The target is BAG family molecular chaperone regulator 2 from Arabidopsis thaliana.

Target sequence: GPGSSSKAISDISFQVERLAGQLSAFDTVIGKGGKVEEKNLENLMEMLMNQLVKLDAISGDGDVKLKKKMQEERLHKYVEALDLLKIKNS

Starting nanobody, numbered sequentially along the chain: QVQLVESGGGLVQAGGTLKLSCAASGSTVSRIFMAWYRQAPGKQRELVASISRRGNINYADSVKGRFTISKDNAENTLYLRMNSLKPEDTAVYYCKALLYAGGKPDSYWGQGTQVTVSS

All structures and binding effects described here are computed predictions, not laboratory measurements.

## Mutant 1: S52T/R54S/N56Y

In the binder's CDR2 loop, Ser52 hydrogen-bonds to target Glu46, Arg54 rests against it and Asn56 grazes it. Relative to the starting design, S52T/R54S/N56Y is predicted to disfavor complex formation. No reliable binding pose emerges, perhaps because the hold on Glu46 is disturbed, though no single substitution can be blamed.

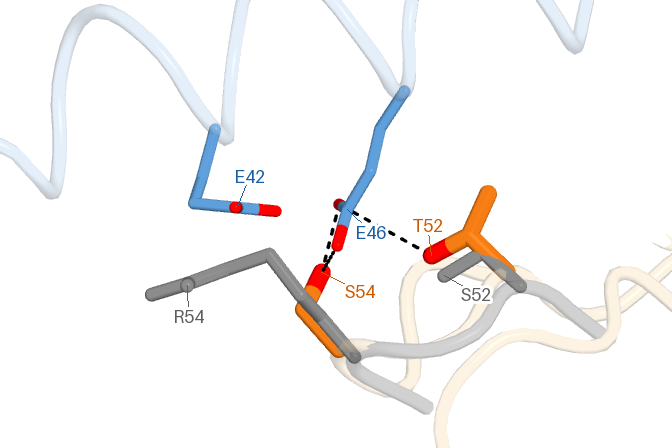
R54S and S52T near target Glu42 and Glu46, with old side chains gray, new ones orange and target residues blue. In every panel, a dashed line is a polar contact in that particular model; the description keeps to bonds found in a majority of the models.

## Mutant 2: R53K/L98S/Y100G

Binder Arg53 forms salt bridges with target Glu42 and Glu46, while Leu98 and Tyr100 in CDR3 cover target Met45, Met49, Leu52, Val79 and Asp83. With R53K/L98S/Y100G applied, predicted binding is reduced. The binder cannot be placed with confidence, plausibly because so much nonpolar surface disappears at once.

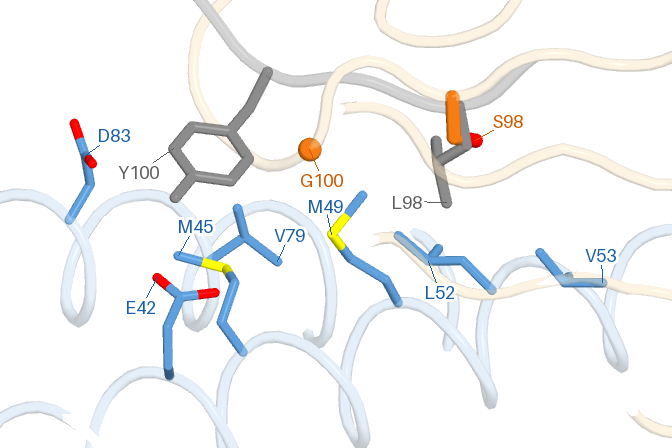
Y100G and L98S laid onto the earlier pose, near target Met45, Met49, Leu52 and Val79.

## Mutant 3: P105A

Pro105 in CDR3 sits against target Leu52, His76 and Val79. Under P105A, computed affinity goes down. The pose becomes uncertain, suggesting that this version of the loop relies on proline's packing or stiffness.

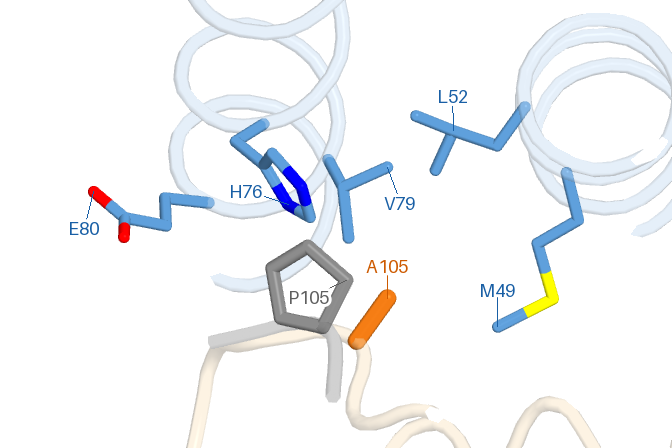
P105A beside target Leu52, His76 and Val79.

## Mutant 4: Y100Q

Binder Tyr100 lies against target Met45, Val79 and Asp83. With Y100Q, affinity is expected to increase greatly, making this the running best. Gln100 keeps Met45 and Val79, leaves Asp83 and reaches target Met49, so a slimmer side chain may fit this patch better than an aromatic ring. Elsewhere, binder Leu47 picks up target Lys54, and binder Gln44 loses some contact with target Ser59.

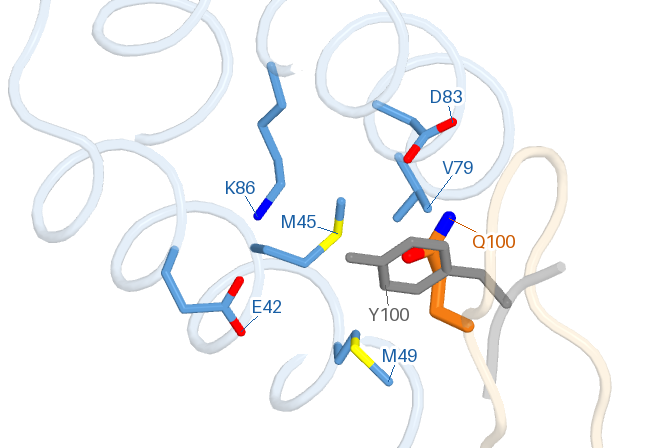
Y100Q among target Met45, Met49, Val79 and Asp83.

## Mutant 5: P105A

With Gln100 in place, binder Pro105 still meets target Leu52, His76 and Val79. With P105A, this binder is predicted to grip the target about the same, and the proline stays. Ala105 only brushes those residues, so the proline's packing appears dispensable in this background.

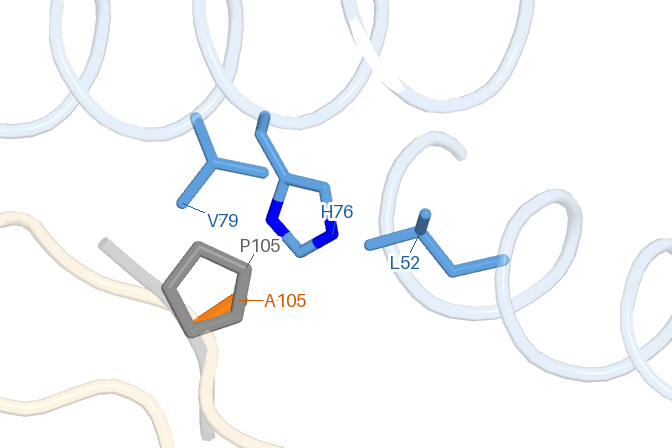
P105A facing target Leu52, His76 and Val79.

## Mutant 6: R54Y

Binder Arg54 touches target Glu46 and makes a backbone hydrogen bond with it. Relative to the running best, R54Y is predicted to disfavor complex formation. Tyr54 contacts target Glu42 and Glu46 and hydrogen-bonds to Glu42, but the backbone bond is gone. In this design, the new contacts may not repay losing that bond and a positive charge.

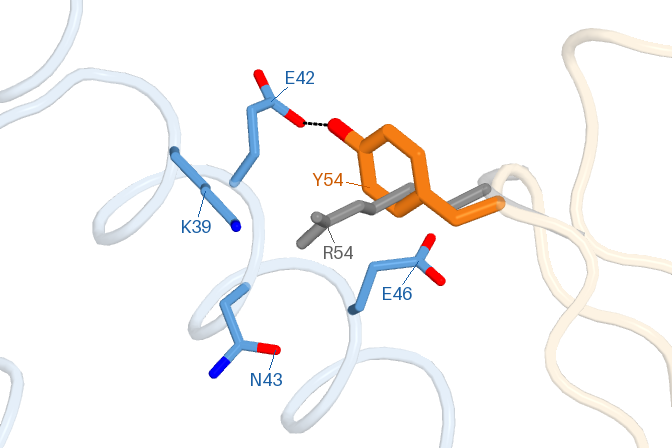
R54Y near target Glu42 and Glu46.

## Mutant 7: F33M/S52R/Q100E

Phe33 in CDR1 covers target Met49, Asn50 and Val53, binder Ser52 bonds to target Glu46, and binder Gln100 lies on the methionine patch. With F33M/S52R/Q100E applied, modelled binding is reduced. Met33 retains the ring's partners, but Arg52 lacks serine's hydrogen bond and Glu100 puts negative charge near target Asp83. Any of the substitutions could contribute.

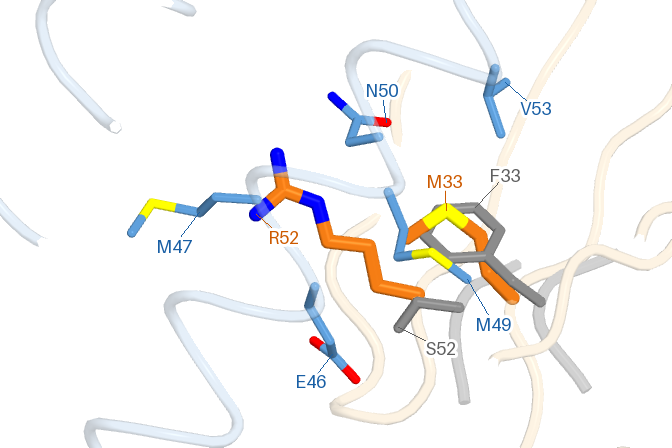
F33M and S52R beside target Glu46, Met49, Asn50 and Val53.

## Mutant 8: F33Y

This substitution adds a hydroxyl to binder Phe33, the ring over target Met49, Asn50 and Val53. Under F33Y, predicted affinity goes down. Tyr33 keeps those partners and even hydrogen-bonds to Asn50, while binder Leu47 loses target Lys54. The contacts do not clearly explain the drop.

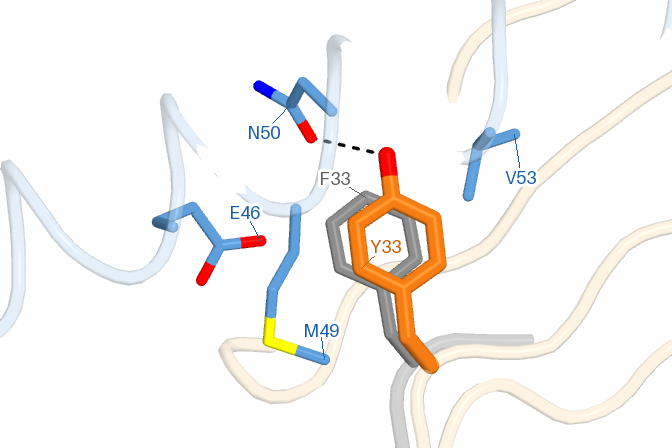
F33Y against target Met49, Asn50 and Val53.

## Mutant 9: Q100L

Binder Gln100 touches target Met45, Met49 and Val79. With Q100L, affinity is expected to increase, and this mutant becomes the running best. Leu100 meets the same residues, and its hydrocarbon side chain probably suits these greasy neighbors better than an amide does.

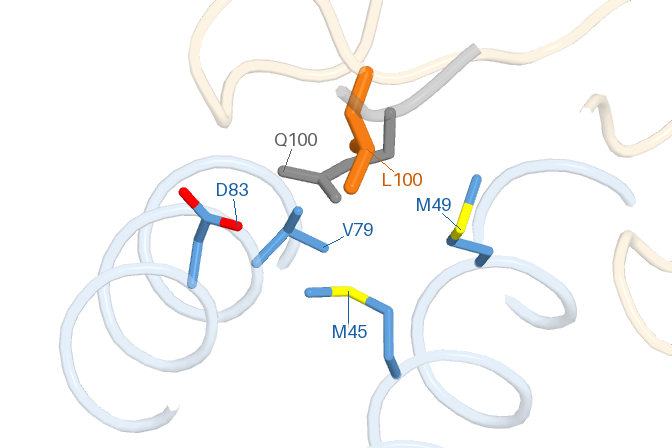
Q100L among target Met45, Met49 and Val79.

## Mutant 10: I32L/L100Q/P105A

Ile32 in CDR1 has no lasting target contact, binder Leu100 covers the methionine patch, and binder Pro105 meets target Leu52, His76 and Val79. With I32L/L100Q/P105A, the binder is predicted to grip better, and all three substitutions carry forward.

Gln100 touches target Met45 and Met49, and Ala105 touches Val79. Binder Arg53 regains its salt bridge to target Glu46, and binder Gly103 adds a backbone hydrogen bond to target Asp83, while binder Asn56 and Lys104 lose contacts. Only Leu32 separates this sequence from mutant 5, which points to an indirect benefit, since it too stays off the target.

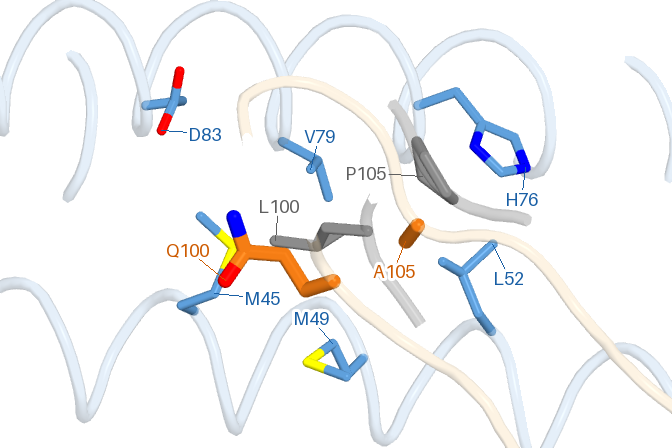
L100Q and P105A near target Met45, Met49, Leu52 and Val79.

## Mutant 11: F33Y

Now next to Leu32, binder Phe33 still covers target Met49, Asn50 and Val53. Relative to the running best, F33Y is predicted to strongly disfavor complex formation. Tyr33 touches only target Glu46 and Met49, and binder Arg53 loses both. The hydroxyl may be hard to accommodate without disturbing other contacts.

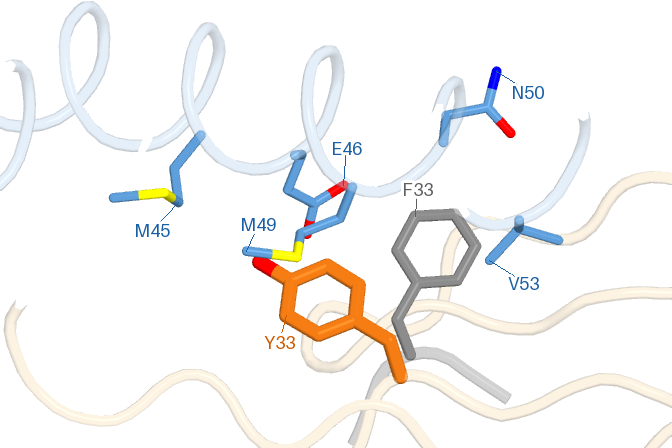
F33Y near target Glu46, Met49, Asn50 and Val53.

## Mutant 12: L98F

Binder Leu98 nestles against target Met49 and Leu52. With L98F applied, computed binding is sharply reduced. Phe98 also reaches target Val53, and some contacts form elsewhere, but binder Arg53 loses target Glu46 and binder Leu47 loses target Lys54. The larger ring probably shifts the interface.

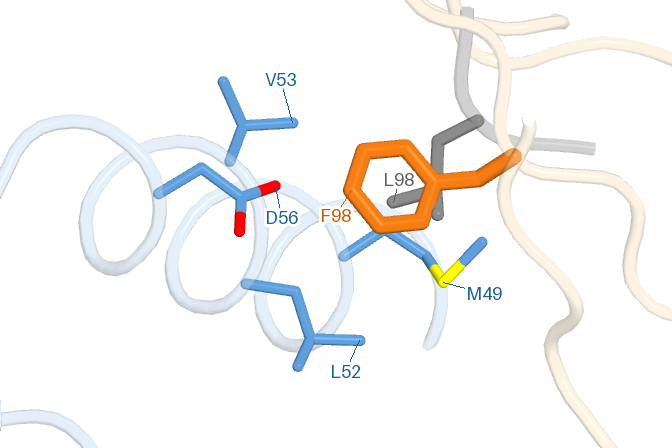
L98F beside target Met49, Leu52 and Val53.

## Mutant 13: S50G

Ser50 in CDR2 only skims target Asn50 and Val53. Under S50G, predicted affinity falls steeply, and no dependable pose remains. Such light contacts do not explain the loss, though glycine may loosen the strand supporting CDR2.

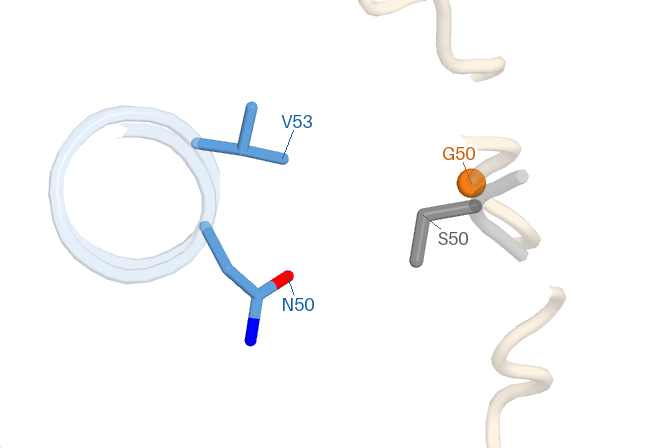
S50G opposite target Asn50 and Val53.

## Mutant 14: Q100E

Binder Gln100 rests on target Met45 and Met49. With Q100E, affinity is expected to stay put, and glutamine is kept. The similarly shaped Glu100 holds both methionines despite the like charge of nearby target Asp83, suggesting that fit matters more than charge here.

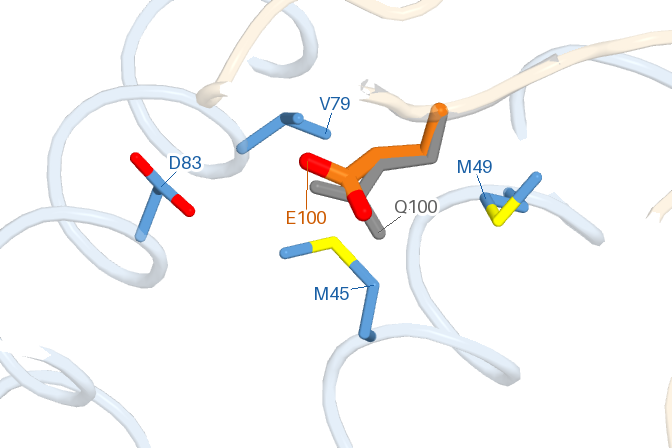
Q100E near target Met45, Met49 and Asp83.

## Mutant 15: R54Y

Binder Arg54 still has its packing and backbone hydrogen bond with target Glu46. With R54Y, the modelled grip is about the same, and arginine stays. Tyr54 again bonds to target Glu42, and binder Phe33 now reaches Glu46, which may offset the cost seen in mutant 6.

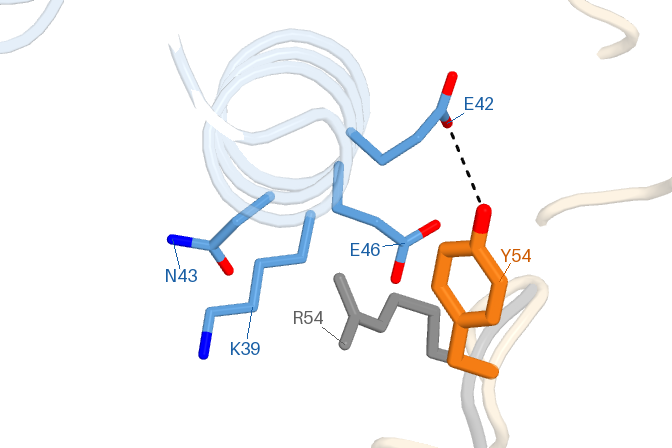
R54Y beside target Glu42 and Glu46.

## Mutant 16: F33L/R53L/G102R

Binder Phe33 covers target Met49, Asn50 and Val53, binder Arg53 pairs with target Glu42 and Glu46, and Gly102 in CDR3 grazes target Asp83. Relative to the running best, F33L/R53L/G102R is predicted to heavily disfavor complex formation. Leu33 and Arg102 keep their predecessors' partners, while Leu53 has no stable contact. The lost salt bridges are a plausible cause, but this mutant does not isolate them.

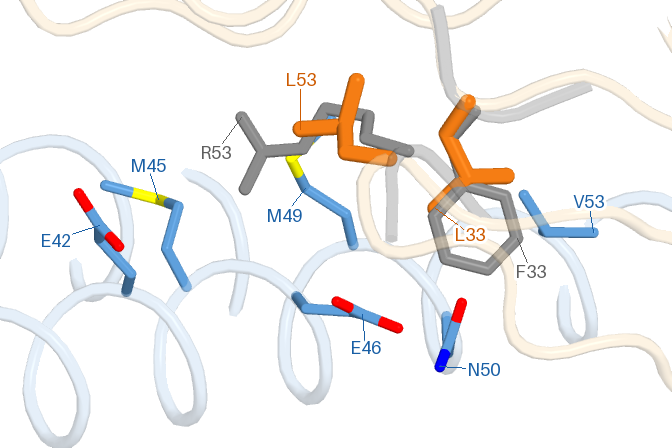
F33L and R53L near target Glu42, Glu46, Met49 and Val53.

## Mutant 17: L98Y

This substitution replaces binder Leu98, which touches target Met49 and Leu52. With L98Y applied, predicted binding is greatly reduced. Tyr98 leaves Leu52 for target Val53 and Asp56, hydrogen-bonding to the latter, and binder Arg53 loses its bridge to target Glu42. As with phenylalanine, the ring seems too bulky.

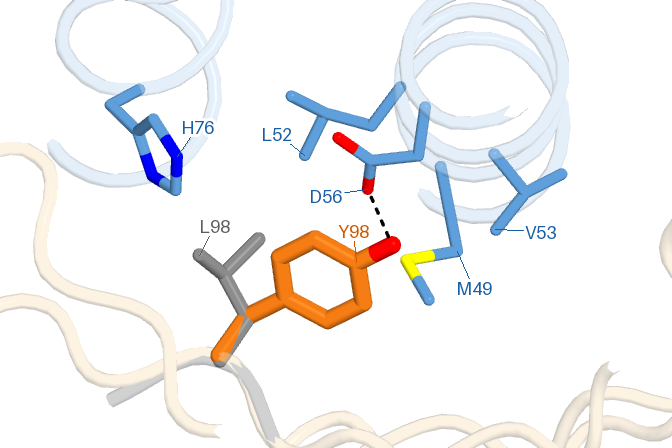
L98Y near target Met49, Leu52, Val53 and Asp56, with the old binder laid onto the new pose.

## What this target wants

The overall best is mutant 10, which carries I32L/Y100Q/P105A relative to the start. It is predicted to bind far better, with a confidently modelled interface.

Final sequence: QVQLVESGGGLVQAGGTLKLSCAASGSTVSRLFMAWYRQAPGKQRELVASISRRGNINYADSVKGRFTISKDNAENTLYLRMNSLKPEDTAVYYCKALLQAGGKADSYWGQGTQVTVSS

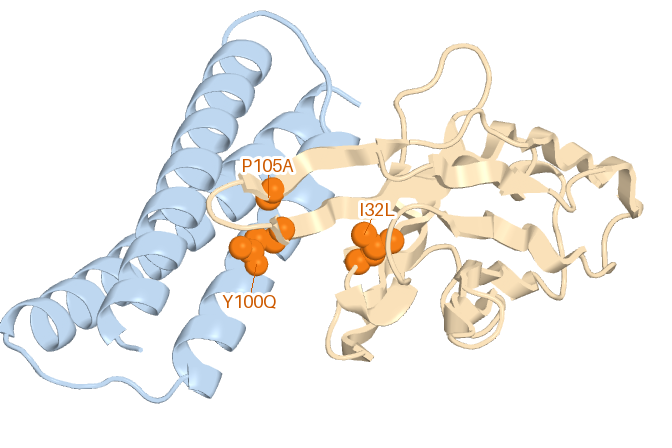
The final complex, with the target pale blue, the binder pale orange and side chains that differ from the start as orange spheres.

The predictions favor a binder that covers the target's helical, largely nonpolar patch of Met45, Met49, Leu52 and Val53 without crowding it. That means phenylalanine at binder position 33, leucine at 98 and a medium-sized, nonaromatic residue at 100, where leucine beats glutamine in a direct comparison. Leu32 and Ser50 in the binder appear to help indirectly, and alanine at 105 is tolerated alongside Gln100.

Around that patch, the favored design answers acidic residues with positive or polar partners. Binder Arg53 pairs with target Glu42 and Glu46, binder Ser52 bonds to Glu46, and binder Lys96 pairs with target Asp56. The binder's framework adds contacts from Tyr37, Gln44, Arg45, Leu47 and Trp109, though neither these nor Lys96 are varied here.

The predictions argue against aromatic rings at binder positions 98 and 100, tyrosine at 33 and glycine at 50. They also suggest caution with any change that pulls Arg53 off the target's glutamates, even one that adds a hydrogen bond.